Nanobody design against a Paracoccaceae phage head-tail adaptor

The target is a phage head-tail adaptor from Paracoccaceae, possibly a single domain of it: MIKADFYKPTITKGDYQEDILSWAHQFSSGVKTKTVTFKDILAAQQSVSDVSLLVYCRKNPNTMAIESNWQVELAGDRYEVNGIDANPSNRAEIILYCERVTP

The starting nanobody, numbered sequentially along the chain rather than by an antibody scheme: QVQLQESGGGLVQAGSSLRLACAATGSSSMIVFFGWYRQAPGKQRGMVAIIRFKRKPYYADSVKGRFTISRDNAKNTVYLQMNSLKPEDTATYYCHAFAVETDDDDPDQEQYWGQGTQVTVSS

Predicted structure:
Amino acid sequence: MIKADFYKPTITKGDYQEDILSWAHQFSSGVKTKTVTFKDILAAQQSVSDVSLLVYCRKNPNTMAIESNWQVELAGDRYEVNGIDANPSNRAEIILYCERVTP
Amino acid sequence: QVQLQESGGGLVQAGSSLRLACAATGSSSMIVFFGWYRQAPGKQRGMVAIIRFKRKPYYADSVKGRFTISRDNAKNTVYLQMNSLKPEDTATYYCHAFAVETDDDDPDQEQYWGQGTQVTVSS
């Protein structure tokens, strides 16, 4: 288990009608993580490694509110939530597919 | 658990366009990406295009600028728009899905393949 901090994107208009993106901390939770390895994609992409994780969270009112495009911070890195599997058939966990945010 | 069904293949003349579609059905697996692969006679199956959730699609060099992959998350369907077809594009085209199982006690990534659809481009 490692500590994860969850952030929701918030877009507001500035004084010149520009979009301002900010990240609002929602909650922290202990999570389990597993690295996703894309052997065929790595061979085909030629890019510097994109780190992709599966993040296992307990189901509770906080984690059930997670949506696509939220960010999660864990182990010193920031990830975007791209996929959410909240299987209703009695799993105690939610699985998030996350990709590391590149600066 | 995931079944993939391709459609849209056929016989066309060089310079023509085709659109392939692949619908994914089955259990509640989370499909991380879709891909199109092709295999010509006497060759190994090779990547044509791959699409993830929010990353740019990836293309083989031989199809860049001519082929476009897209996905419709509401229909759980991936498409391959093939423009300016050449005889060298003749192959069986396979849909591919890379998925994560919802009840996975092991982090094994599951791969699923369609049966393939023939694309033949005549001179």

All structures and binding changes here are computed predictions, not measurements.

Phe53→Thr, in the nanobody's CDR2, gives a poorer predicted binder than the starting design. The phenylalanine ring lies against the target's Asn82, Gly83 and Tyr97, a strand surface where glycine leaves room for a large side chain. Threonine is probably too short to cover it, though the variant cannot be placed reliably.

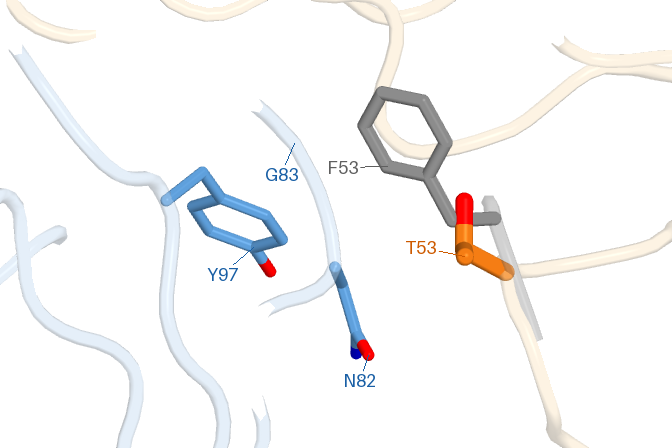
Phe53→Thr near target Asn82, Gly83 and Tyr97, with the old side chain gray, the new one orange and target residues blue. These views use one predicted model apiece and draw its polar contacts as dashes; only those that persist from model to model count as bonds in the text.

Tyr58→Asn, also in CDR2, leaves predicted binding unchanged. Tyrosine hydrogen-bonds to the target's Gln45 and rests against it, whereas asparagine only grazes it. The binder's Gln109 also leaves target Val36. These contacts seem dispensable, and the starting design remains the incumbent.

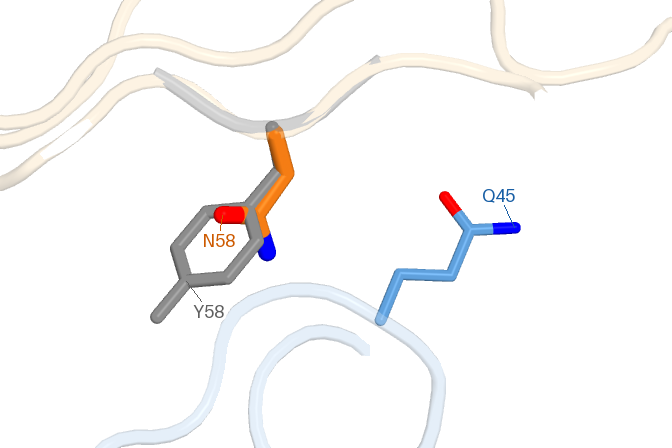
Tyr58→Asn beside target Gln45, with the old binder laid onto the new pose.

The paired CDR3 swaps Phe98→Ile/Pro107→Asp are expected to hurt. In the incumbent, Phe98 meets the target's Phe38 and Pro107 leans on its Lys34. Losing an aromatic pairing or the rigidity of proline could each be costly, but the candidate's pose is uncertain and neither swap can be singled out.

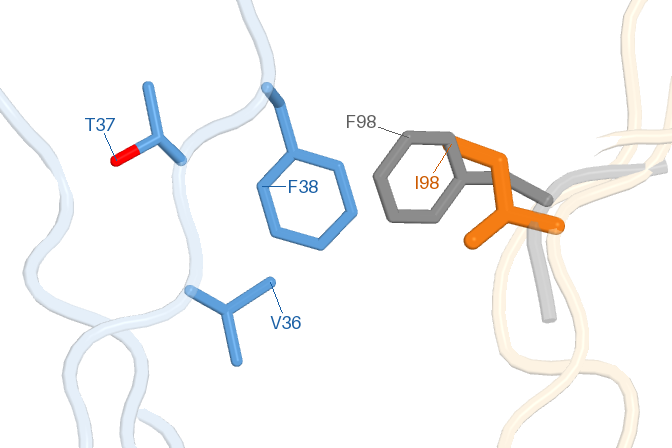
Phe98→Ile near target Val36, Thr37 and Phe38, with the variant laid onto the earlier pose.

With Phe53→Asp, predicted binding is reduced, and no dependable pose emerges. A short, charged side chain is likely a poor substitute for a ring that covers the target's Gly83 and Tyr97, since it offers little packing and is costly to remove from water.

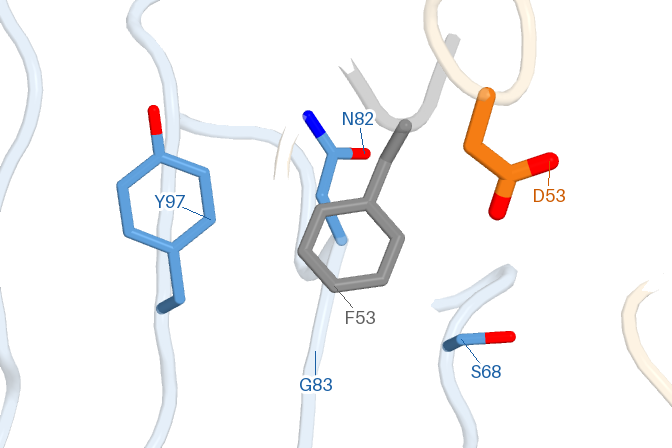
Phe53→Asp among target Ser68, Asn82, Gly83 and Tyr97.

Arg52→Ile/Phe53→Ile makes no appreciable difference to predicted binding. Binder position 52 trades salt bridges with the target's Asp50 and Glu99 for nonpolar contact with its Phe38, Ile41 and Tyr97. Ile53 keeps only target Asn82, while the binder's Asp105 gains a salt bridge to target Lys32. Gains may be offsetting losses, so this does not show that isoleucine alone can replace Phe53. Neither swap is kept.

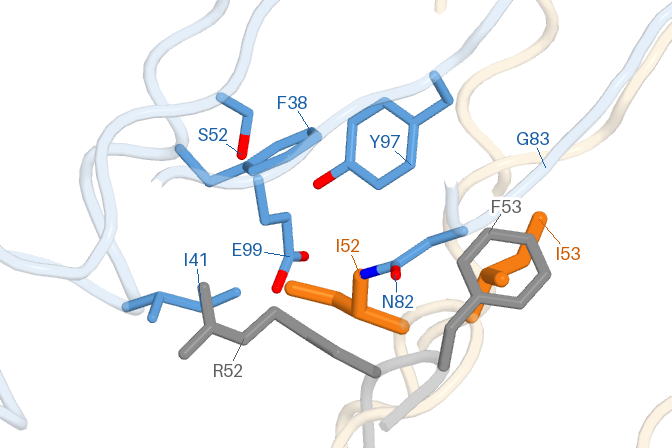
Arg52→Ile/Phe53→Ile with target Phe38, Ile41, Asn82, Gly83, Tyr97 and Glu99.

Met30→Ile, in CDR1, yields a better predicted binder. Isoleucine retains methionine's contacts with the target's Gly83, Asp85 and Tyr97, though not Ile84. Elsewhere, binder Pro107 reaches target Leu54 and binder Gln109 parts from target Val36. A stiffer, branched side chain may sit on these strands with less loss of freedom than flexible methionine. This candidate becomes the incumbent.

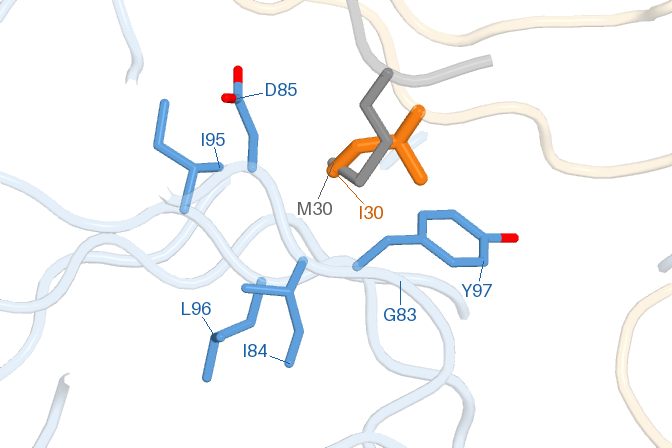
Met30→Ile against target Gly83, Ile84, Asp85, Ile95, Leu96 and Tyr97.

Ser28→Tyr, nearby in CDR1, reduces predicted binding. Serine sits just within reach of the target's Asp85 and Ser89, and tyrosine only brushes Asp85. The binder's Pro107 also loses target Lys34. The large ring apparently finds nothing to settle against at this polar edge.

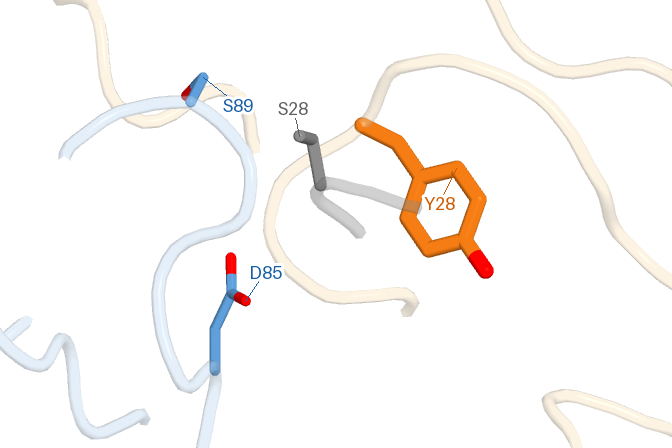
Ser28→Tyr near target Asp85 and Ser89.

The candidate with Ser28→Thr is a poorer predicted binder too. Threonine keeps the glancing contact with target Asp85 but not the one with Ser89. Its branching might suit the loop less well, although so small a change in contacts hardly explains the result.

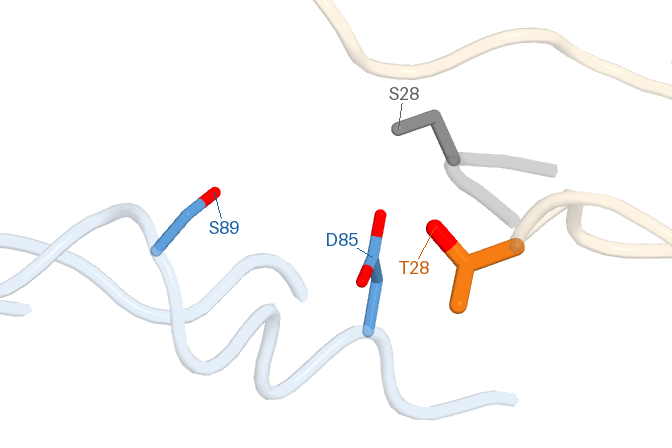
Ser28→Thr near target Asp85 and Ser89.

Arg52→Lys/Asp104→Tyr improves predicted binding. Lysine preserves the CDR2 salt bridge to the target's Glu99. In CDR3, Asp104 has no lasting partner, whereas tyrosine nestles against the target's Lys32, Lys34 and Tyr56, where long lysine stems and another ring suit an aromatic side chain.

Other binder residues gain contacts too: Ser28 hydrogen-bonds to the backbone of target Ser89, the Thr102 backbone bonds to target Tyr56, and Asp108 forms a salt bridge with target Lys39. Binder Pro107 gives up target Leu54. The new tyrosine is a plausible source of the gain, but the swaps are not tested separately, and both pass into the new incumbent.

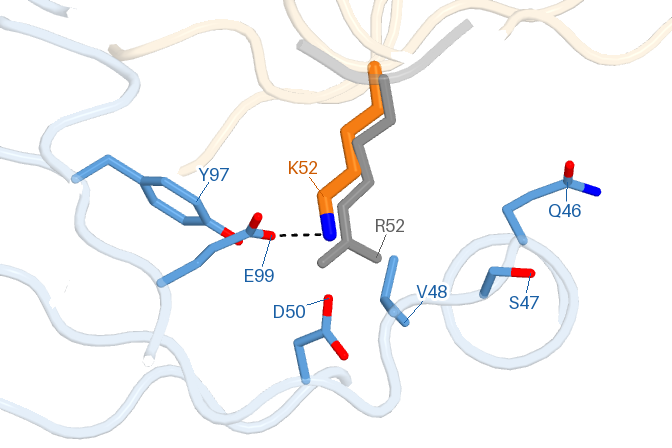
Arg52→Lys with target Gln46, Ser47, Val48, Asp50, Tyr97 and Glu99.

Phe53→Arg makes a much poorer predicted binder. The ring's fit against target Asn82, Gly83 and Tyr97 is given up, and the model cannot settle on a pose. Arginine has size, but its flexible chain and charged tip presumably cannot stand in for a nonpolar face.

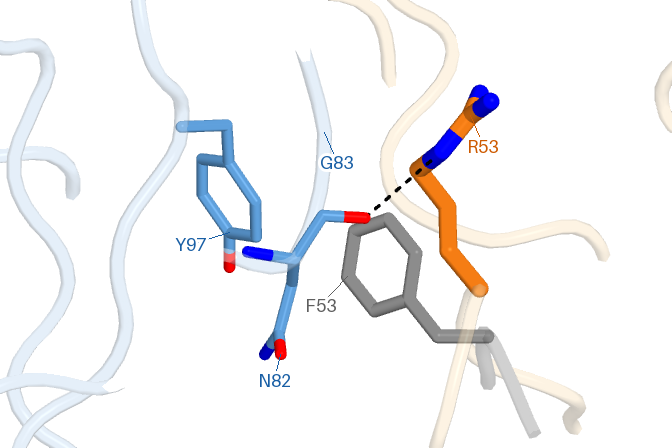
Phe53→Arg near target Asn82, Gly83 and Tyr97.

Thr102→Ser, in CDR3, is expected to hurt. Serine still hydrogen-bonds to the target's Asp85 and touches its Ile95, but the backbone bond to target Tyr56 disappears. Binder Ser28 also loses the backbone of target Ser89, and binder Tyr104 loses target Lys34. Threonine's extra methyl may help hold the loop in a shape that supports these contacts.

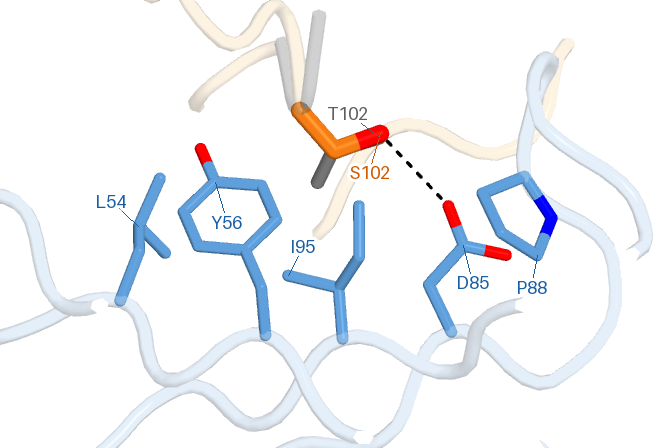
Thr102→Ser among target Leu54, Tyr56, Asp85, Pro88 and Ile95.

Under Phe53→Arg/Tyr58→Ala, predicted binding is sharply reduced. Arg53 touches target Asn82 and hydrogen-bonds to its backbone but leaves Gly83 and Tyr97, while binder position 58 has no regular partner before or after. The binder's Lys54 gains a salt bridge to target Glu80, yet its Thr102 loses target Tyr56 and its Tyr104 loses both target lysines. Since Phe53→Arg alone causes a large drop, it is the likely cause here.

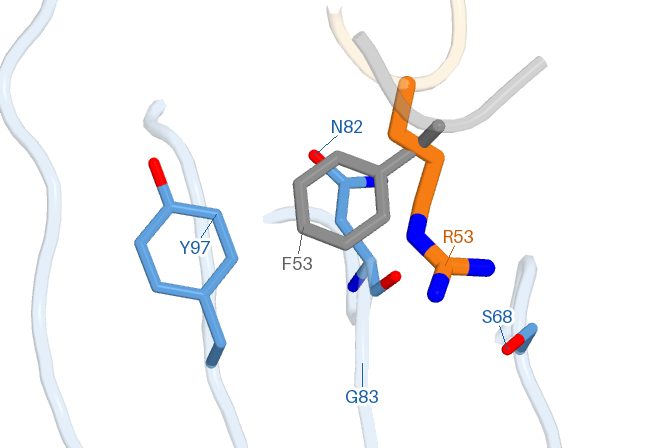
Phe53→Arg with target Ser68, Asn82, Gly83 and Tyr97.

Ser28→Asp is expected to help. Aspartate keeps the hydrogen bond to the backbone of target Ser89, adds one to its side chain and sits snugly against it. That grip seems to outweigh the like charge of nearby target Asp85, as well as lost contacts between binder Ile30 and target Ile84 and between binder Thr102 and target Asp85. Tyrosine and threonine, tried on an earlier incumbent, both miss Ser89. The aspartate is carried forward.

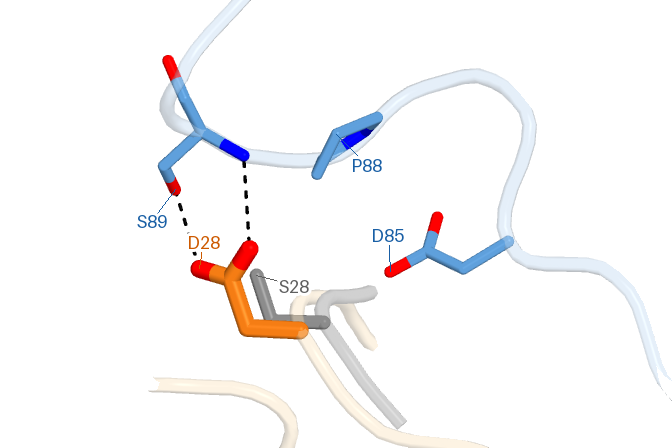
Ser28→Asp beside target Asp85, Pro88 and Ser89.

Lys54→Ser, in CDR2, produces a poorer predicted binder. Lysine only skims target Ser68 in the incumbent, while serine lies against target Asn82 in a shifted pose. The binder's Phe33, Tyr37 and Tyr58 pick up the target's Phe38, Leu42 and Val48, respectively, but binder Asp28 loses its hold on target Ser89. The lysine may therefore matter more for orientation than for direct contact.

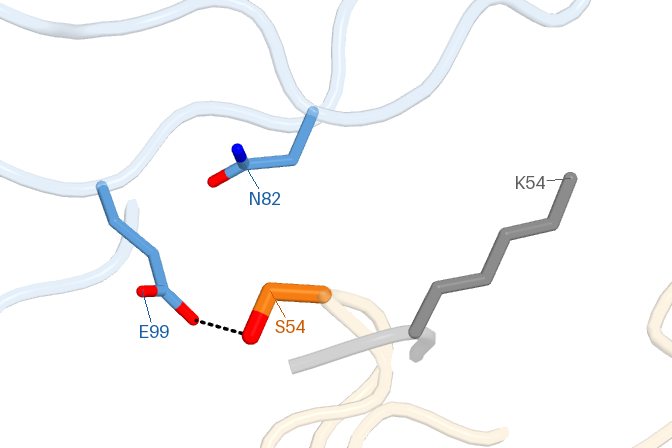
Lys54→Ser near target Asn82 and Glu99, with the old binder laid onto the new pose.

Phe53→Arg, now on the incumbent carrying Asp28, greatly reduces predicted binding. Arginine reaches target Asn82 and its backbone but not Gly83 or Tyr97. The pose moves, separating binder Ile30 from target Ile95 and binder Arg55 from target Glu80 and Asn82. This suggests that the phenylalanine also positions its neighbors.

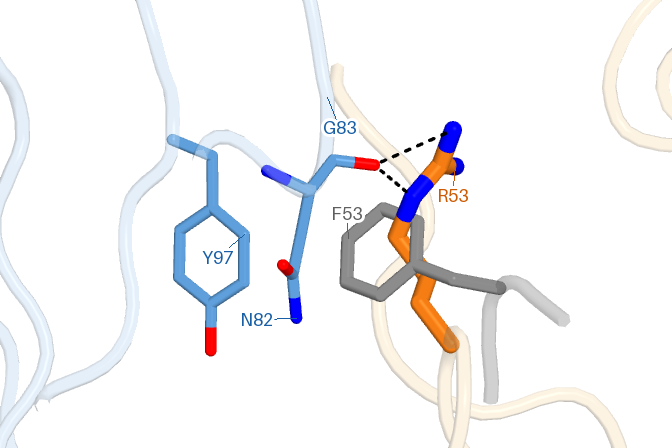
Phe53→Arg against target Asn82, Gly83 and Tyr97.

Phe33→Leu, in CDR1, is expected to hurt. Phenylalanine has no consistent target contact in the incumbent, and leucine gains the target's Leu42 and Gln46. However, binder Arg55 loses its salt bridge to target Glu80 and its hydrogen bond to target Asn82. The ring may support the binder's loops in a way that the added contacts cannot repay.

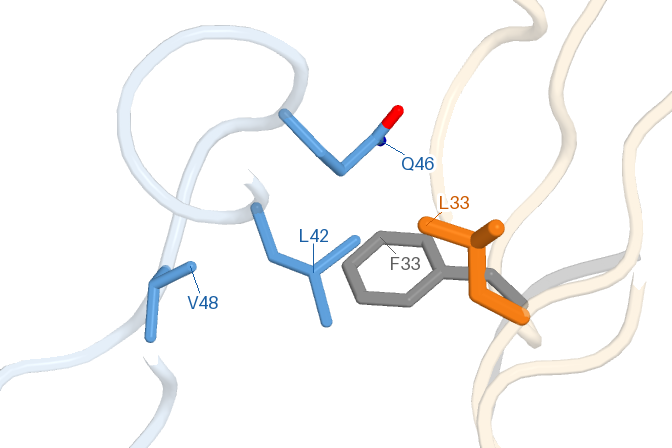
Phe33→Leu near target Leu42, Gln46 and Val48.

With Tyr58→Ala alone, predicted binding is essentially unchanged. A faint contact with target Gln46 goes, binder Ile30 regains target Ile84, and binder Arg55 drops its hydrogen bond to target Asn82. As with asparagine, the tyrosine appears to contribute little, and the incumbent stays.

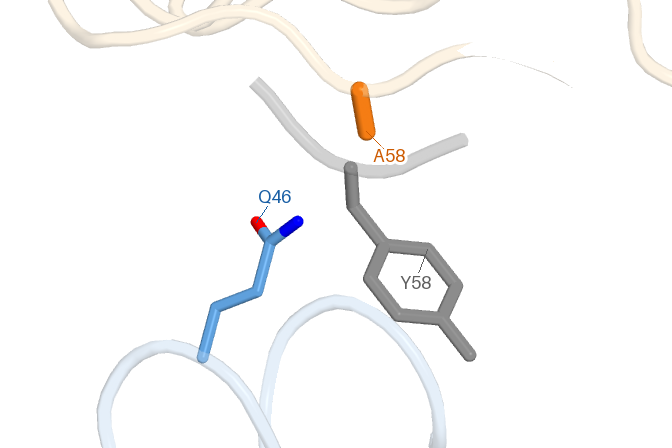
Tyr58→Ala near target Gln46.

The best design carries Ser28→Asp/Met30→Ile/Arg52→Lys/Asp104→Tyr. It is a far better predicted binder than the starting design, although its interface is modelled with only moderate confidence.

Its sequence is: QVQLQESGGGLVQAGSSLRLACAATGSDSIIVFFGWYRQAPGKQRGMVAIIKFKRKPYYADSVKGRFTISRDNAKNTVYLQMNSLKPEDTATYYCHAFAVETDYDDPDQEQYWGQGTQVTVSS

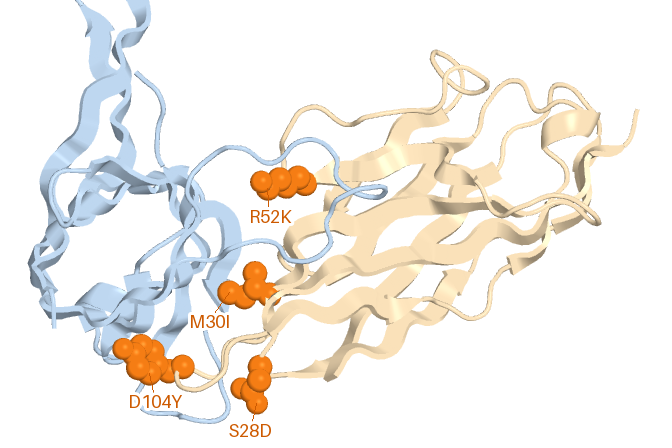
The final complex, with the target pale blue, the binder pale orange and the side chains that differ from the start as orange spheres.

The predictions favor a binder that covers the target's strand surface around Gly83 and Tyr97 with nonpolar side chains: phenylalanine at binder position 53 and isoleucine at 30. The target's Phe38 is met by binder Val32, Phe98 and Gln109, none of them tested alone. In CDR3, threonine is preferred to serine at 102, beside target Leu54, Tyr56 and Ile95. Tyrosine at 104 lies against target Lys32, Lys34 and Tyr56, though its predicted benefit is seen only together with Lys52.

Around this core, the favored design places polar partners. Binder Asp28 hydrogen-bonds to target Ser89, binder Lys52 and Arg55 pair with target Glu99, Arg55 also reaches target Glu80, and binder Asp108 meets target Lys39. Binder position 58 tolerates smaller side chains.

The predictions argue most strongly against arginine at binder position 53, and also against threonine or aspartate there. They disfavor tyrosine or threonine at 28 and the combined replacement of Phe98 and Pro107. The binder's Phe33 and Lys54 are best retained despite having little direct contact, since replacing them with leucine and serine, respectively, costs modelled interactions elsewhere.